# Side-chain changes in a minibinder against FluMu protein C

The target is protein C of the Mu-like prophage FluMu, from Haemophilus influenzae. Its site is largely helical, with an aromatic and aliphatic patch flanked by a loop and a row of arginines.

Target sequence: MAHYFGGKSFYLPAGDKIKEALRDAQIYQEFNGKNVPDLIKKYRLSESTIYAILRNQRTLQRKRHQMDFNFS

Starting minibinder, 91 residues: SLEGIAKAVIFQIDLALTESGYDEIAERFTREADRDFANAFEIARRYVKAIGSPEALKVLEEMVNLPEDASPYKVEEAGIRLAEAIKKALQ

A model of the two together, with the target as the first chain:
Amino acid sequence: MAHYFGGKSFYLPAGDKIKEALRDAQIYQEFNGKNVPDLIKKYRLSESTIYAILRNQRTLQRKRHQMDFNFS
Amino acid sequence: SLEGIAKAVIFQIDLALTESGYDEIAERFTREADRDFANAFEIARRYVKAIGSPEALKVLEEMVNLPEDASPYKVEEAGIRLAEAIKKALQ
């Protein structure tokens, strides 16, 4: 493919959203309570963004836990 | 940055409240602080004072006084101490 499809980015918004969701889940999985600076460096995200991701992911996991607990 | 420090404070107070079983209060705190982010530190003070932990308030004031270019390591270390002091007070 000599023309590389012109490096079209119109596909990136959907793909980036999926990649961001996977990234956020991975960040939370790697978080151990004491490694925010390491996550900042690894993912090249701001300190503020890392804390926001961790907070959002914890909320999502809590809701899943509540649903599991309600099964008898 | 000041934004990063403030987000760390919000995260750690929310975490401590949630882990202590005060999920609704944690949600209210975080929502209030996010909506009025310019006053996040004063909002945090109000909640920590209501909890009644002199130890937690001392750590909160240490975080508020960090320079804006404080190392993420220093921010995290102080934030963990803040959360632990709150959880201890709520046991």

Binder helix 1 sets A8 against target Y51 and F11 against target F31, Y51, L54 and R55. Binder D14 pairs with target R55 and R58, and D23, on binder helix 2, with target R62. Binder helix 5 covers the target segment from K34 to K41 and reaches target E47.

All structures described here, and all rises, falls and ties in rank, are computed rather than measured. Each variant is made from the running best and compared with it, and its changes carry forward only if it ranks higher.

## 1. A8W and T18D

With A8W and T18D, the design ranks far lower than the start. Both positions lie on binder helix 1, where A8 rests against target Y51 and T18 only grazes target R62. The variant cannot be placed reliably on the target, so its contacts are unknown. Tryptophan may be too bulky for the alanine's space, although the two changes are not separated here.

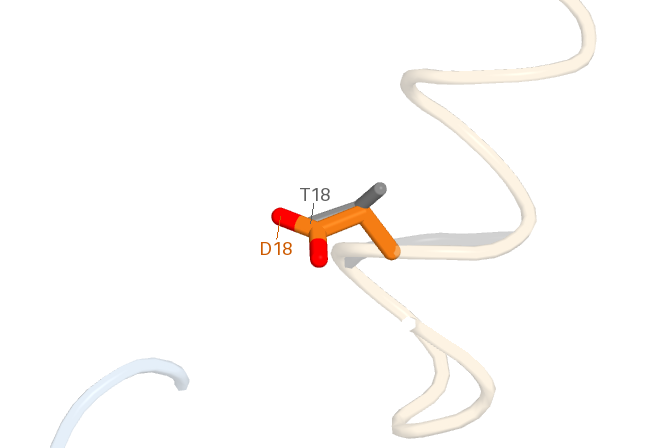
T18D, with the old binder laid onto the new pose, the old side chain gray and the new one orange; target residues, blue elsewhere, are too distant to be drawn. Each close-up shows one of several predicted models, with close polar atoms joined by dashes; the text goes by what most predictions agree on, which may be fewer bonds.

## 2. A8L

A8L ranks far lower. The close fit of binder A8 against target Y51 gives way to a complex with no dependable arrangement. Because this change stands alone, it suggests that added hydrophobic bulk at position 8 keeps the helix from seating against the tyrosine ring.

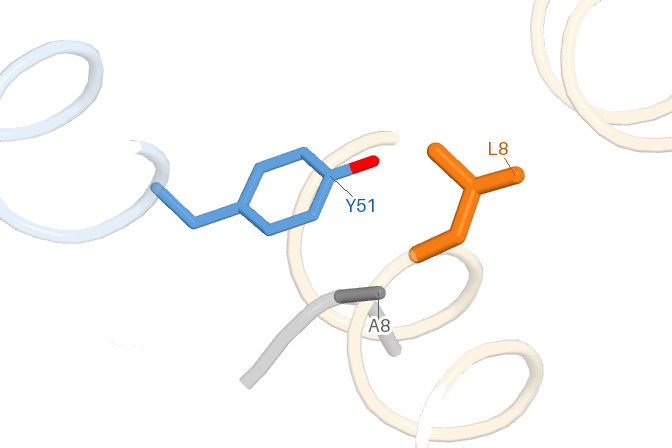
A8L beside target Y51.

## 3. L15E

The L15E variant ranks about level with the running best. On binder helix 1, the leucine's packing against target R58 becomes a salt bridge. Binder E27 also settles against target R62, while binder F11 loses touch with target R55. Arginine offers both an aliphatic stem and a charged tip, so the exchange may trade contacts of similar worth.

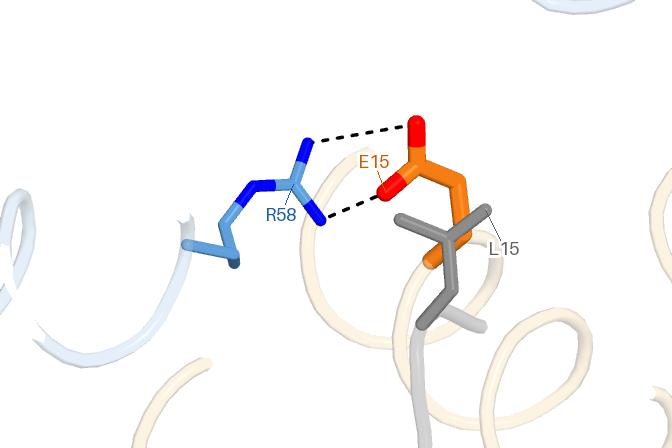
L15E with target R58.

## 4. K7Q and E76A

Together, K7Q and E76A rank lower. Beforehand, binder K7 on helix 1 leans on target S48. Binder E76 on helix 5 lies against target K34, V36 and P37 and hydrogen-bonds to the backbone of target N35 and V36. Alanine has no side-chain group to make those bonds, which may contribute, but the new pose is uncertain and either change could be responsible.

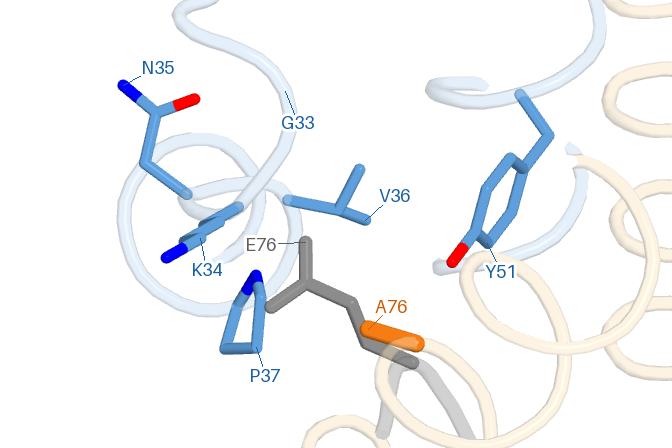
E76A with target G33, K34, N35, V36, P37 and Y51.

## 5. D14E and E76D

Combining D14E with E76D leaves the rank essentially unchanged. On binder helix 1, E14 keeps the salt bridge to target R58 but gives up target R55, which binder I10 now touches. The shorter binder D76 stays against target V36 and P37 without the backbone hydrogen bonds, and binder Y73 loses its bond to target K41. Both changes preserve charge, which may help the interface absorb these losses.

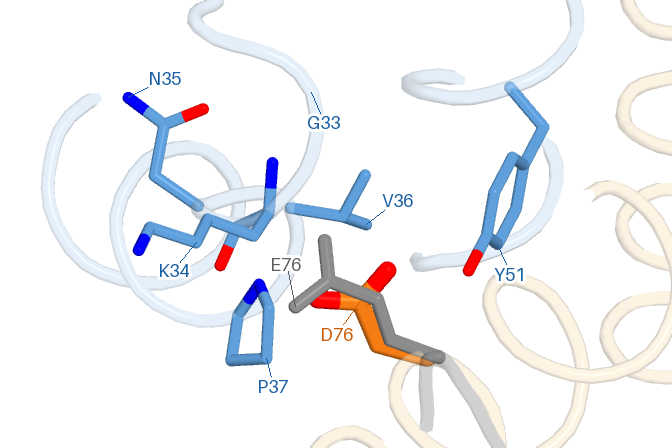
E76D near the target segment G33 to P37 and target Y51.

## 6. A8S and E76I

The variant carrying A8S and E76I ranks far lower. No trustworthy pose emerges. Serine brings a hydroxyl to where binder A8 meets target Y51, and isoleucine removes the carboxylate that binder E76 offers to the target backbone. Either mismatch in polarity could account for the fall.

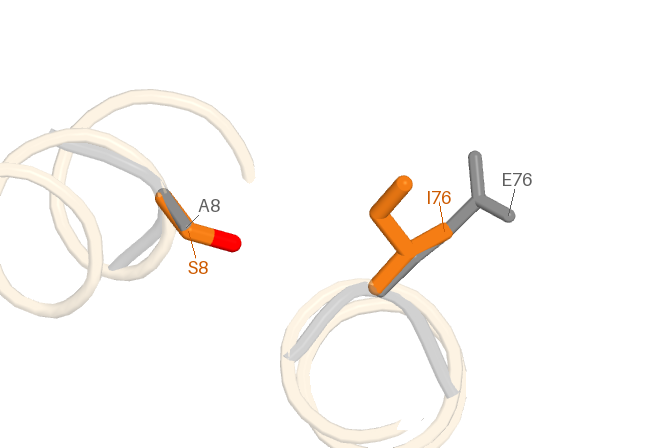
E76I and A8S, with the old binder laid onto the new pose and no target residue near enough to draw.

## 7. Q12W

Q12W ranks higher and becomes the running best. Binder Q12, on helix 1, has no lasting contact with the target, whereas W12 lies against target Y51 and hydrogen-bonds to it. An indole combines a broad aromatic face with an NH donor, which plausibly suits a tyrosine's ring and hydroxyl. The gain belongs to this change alone.

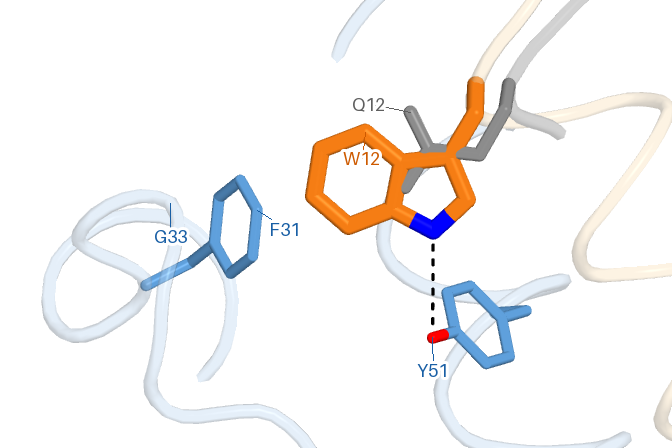
Q12W with target F31, G33 and Y51.

## 8. E3S

E3S makes no appreciable difference to the rank. Near the start of binder helix 1, serine retains the glutamate's hydrogen bond to target S48 but not its packing. Elsewhere, binder D14 shifts a salt bridge from target R62 to R55, binder T30 bonds to target R55, and binder Y73 loses its bond to target K41. A small polar residue appears sufficient here.

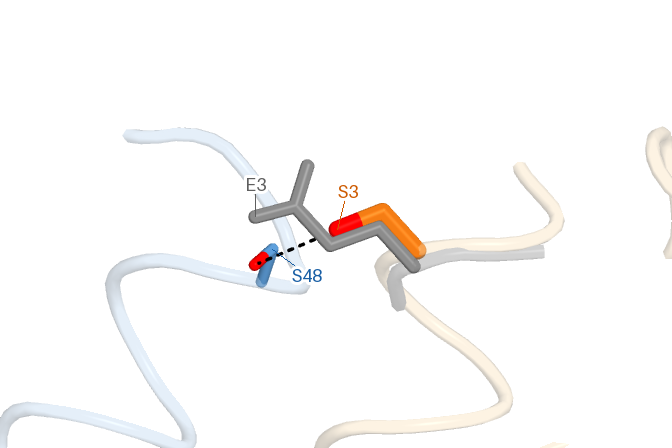
E3S next to target S48.

## 9. E27Q, P72V and E76H

With E27Q, P72V and E76H, the design ranks far lower. In the running best, binder E27 on helix 2 brushes target R62, binder P72 on helix 5 sits against target P37 and I40, and binder E76 bonds to the target backbone. The variant's placement is too uncertain to read. Disturbed helix 5 packing and the loss of negative charge near a basic surface are both possible causes.

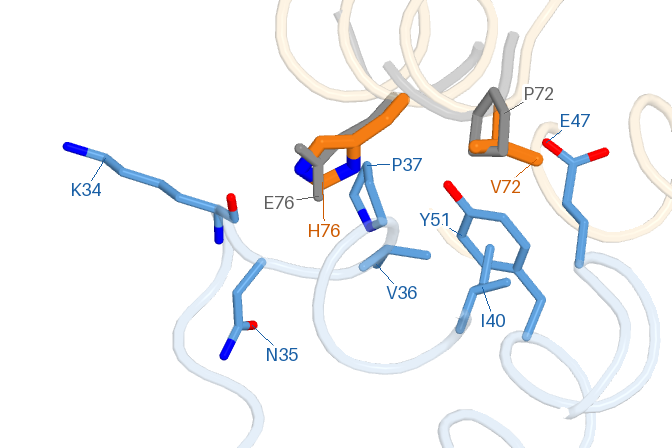
E76H and P72V with target K34, N35, V36, P37, I40, E47 and Y51.

## 10. K7N and E27D

The pair K7N and E27D ranks far higher, and both join W12 in the running best. Where binder K7 merely touches target S48, N7 hydrogen-bonds to target S48 and R55. Binder D27 turns a marginal approach to target R62 into packing and a salt bridge. Binder I10 and L15 gain contact with target R55 and F31, respectively, while binder E3 loses its bond to target S48 and binder T30 leaves target R55.

A neutral amide probably suits the neighborhood of target R55 better than a positive lysine, and aspartate may position its charge better for target R62. Their separate shares are unknown.

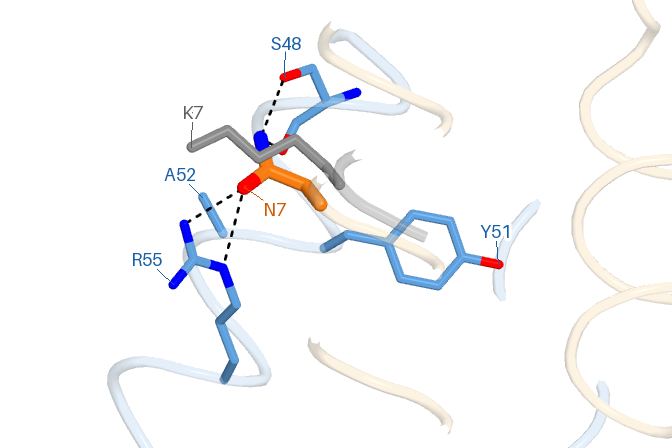
K7N with target S48, Y51, A52 and R55.

## 11. L15D

After L15D, the rank stays about the same. Binder position 15 exchanges packing against target F31 and R58 for a salt bridge to that arginine. Binder W12 and E76 add contacts with target G33 and V36, respectively, but binder R31 approaches the similarly charged target K63. As with L15E, gains and losses seem to cancel.

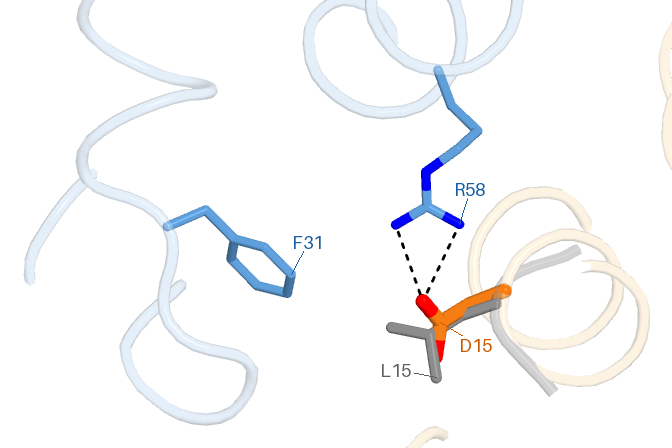
L15D with target F31 and R58.

## 12. D34R and E76Q

D34R with E76Q ranks far lower. On binder helix 2, the salt bridge from D34 to target R55 is replaced by one arginine pressed against another. Target R55 also loses its contacts with binder N7 and I10, and target F31 parts from binder W12. Binder Q76, meanwhile, preserves the hydrogen bonds to the target backbone and extends them to target K34. Charge repulsion is therefore the likelier cause, although D34R is not tested alone.

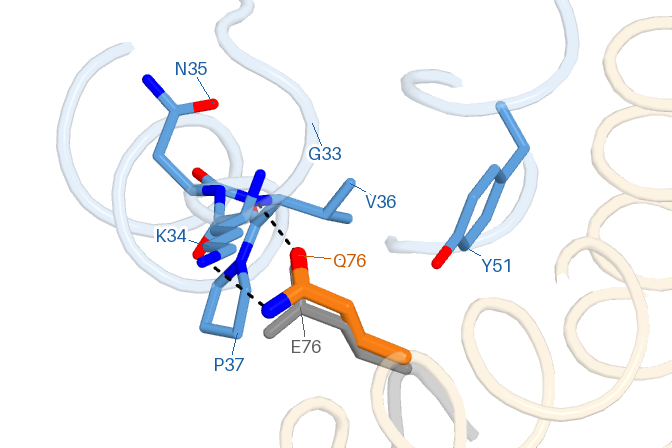
E76Q alongside target G33, K34, N35, V36, P37 and Y51.

## 13. L15W

L15W roughly ties with the running best. Tryptophan meets target F31 and R58 as leucine does, while binder N7 gains contact with target Y51 and binder W12 with target G33. Position 15 apparently has room for a large ring but draws no clear benefit from it.

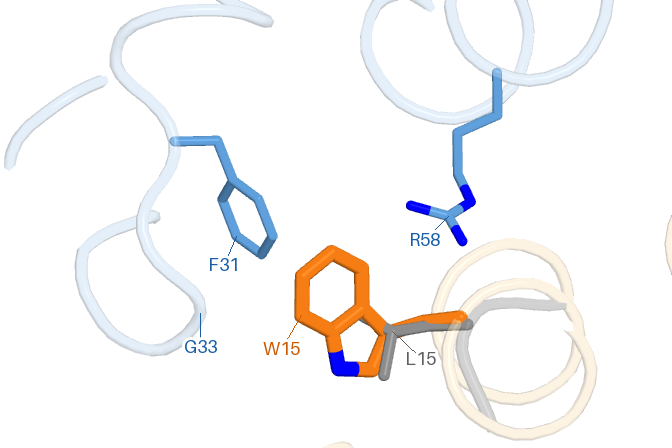
L15W with target F31, G33 and R58.

## 14. D14W and V75R

Introducing D14W and V75R gives a variant that ranks far lower. Binder W14 lies against target R55, R58 and T59, but forfeits the aspartate's salt bridges to target R58 and R62. Binder N7 loses its bond to target R55, and binder W12 and L15 withdraw from target F31. New salt bridges join binder R75, on helix 5, to the valine's former partner, target E47, and binder E19 to target R58. They may not make up for the acid lost at position 14, though R75 could carry a cost of its own.

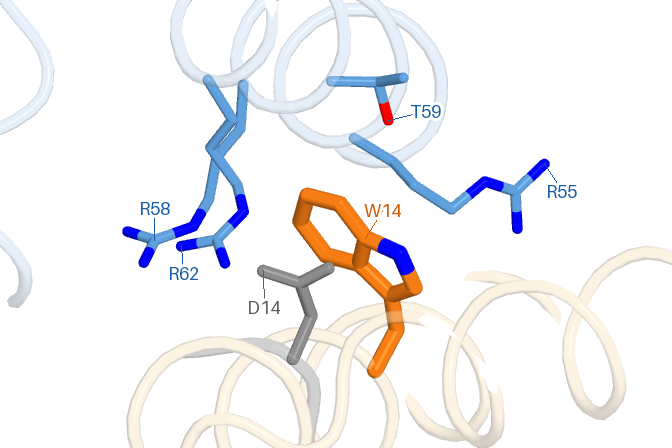
D14W with target R55, R58, T59 and R62.

## 15. D14E, S20M and K74E

The variant with D14E, S20M and K74E ranks far higher, and all three changes carry forward. Binder E14 keeps the salt bridges to target R58 and R62, and its longer side chain now also rests against both. Binder W12 and L15 lose contact with target F31, and binder T18 loses a hydrogen bond to target R62.

Binder positions 20, on helix 1, and 74, on helix 5, make no consistent target contact before or after, so contacts cannot explain any part they play. Methionine may favor the helix, and K74E makes the binder more negative opposite a basic site. D14E cannot take sole credit, particularly as it brings no gain alongside E76D in variant 5.

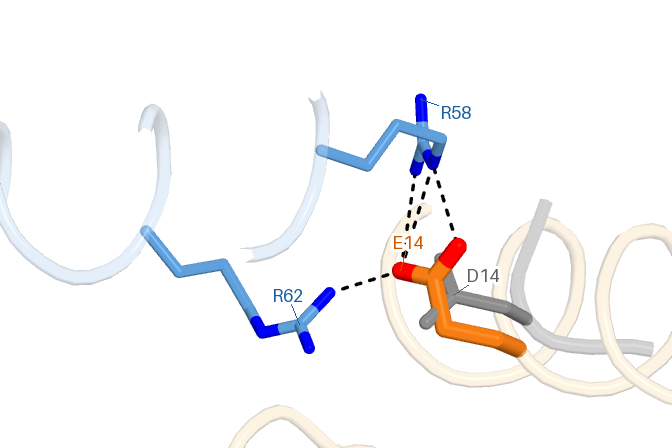
D14E with target R58 and R62.

## 16. N7Q and E76S

N7Q and E76S together rank on a par with the running best. Binder Q7 keeps the hydrogen bond to target R55 but only touches target S48. Binder S76 rests on target P37, giving up target K34 and the backbone bonds. Binder W12 regains target F31 and binder T18 engages target R58 and R62, perhaps offsetting the packing that binder E14 and D23 lose at target R62. The backbone bonds from position 76 thus seem dispensable in this setting.

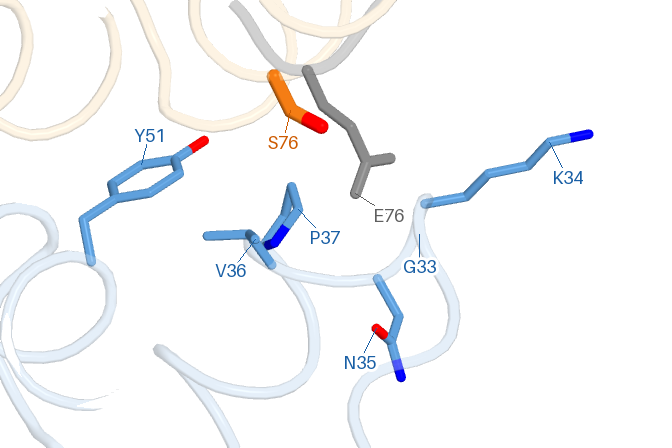
E76S with the target segment G33 to P37 and target Y51.

## The final design and what the target favors

The overall best is variant 15, which carries K7N, Q12W, D14E, S20M, E27D and K74E. It ranks far higher than the start, and its interface is predicted with confidence.

Final sequence: SLEGIANAVIFWIELALTEMGYDEIADRFTREADRDFANAFEIARRYVKAIGSPEALKVLEEMVNLPEDASPYEVEEAGIRLAEAIKKALQ

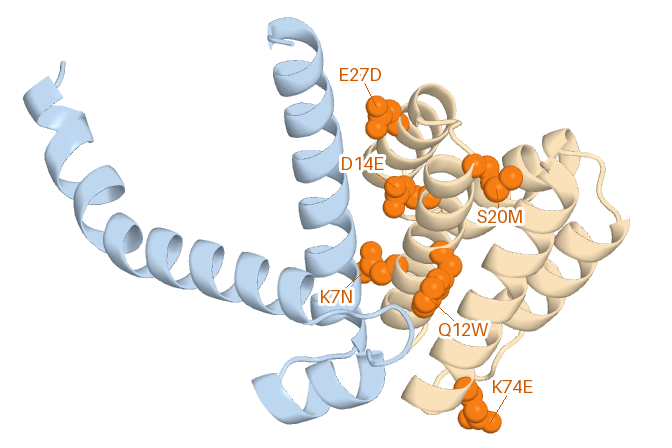
The whole final complex, with the target pale blue, the binder pale orange and side chains that differ from the start as orange spheres.

The predictions favor a binder that fits closely around target Y51 and meets the neighboring arginines with acids. On binder helix 1, this means a small alanine at position 8 and a tryptophan at 12, beside F11, which spans the hydrophobic patch but is never varied. A neutral amide at binder position 7 reaches target R55. Binder E14, D27 and D34 complement target R55, R58 and R62, although the evidence for these acids and the amide comes from combined changes, as does that for M20 and E74.

On binder helix 5, P72, Y73, V75 and I80 supply packing, and E76 bonds to the target backbone. Aspartate or serine at 76 is tolerated in the pairings tried, and every lower-ranking replacement there comes with another change. Binder position 3 accepts serine, and position 15 accepts acidic or large hydrophobic residues. The predictions argue against added bulk at binder position 8 and, less directly, against a positive charge at 34 or a large aromatic in place of the acid at 14.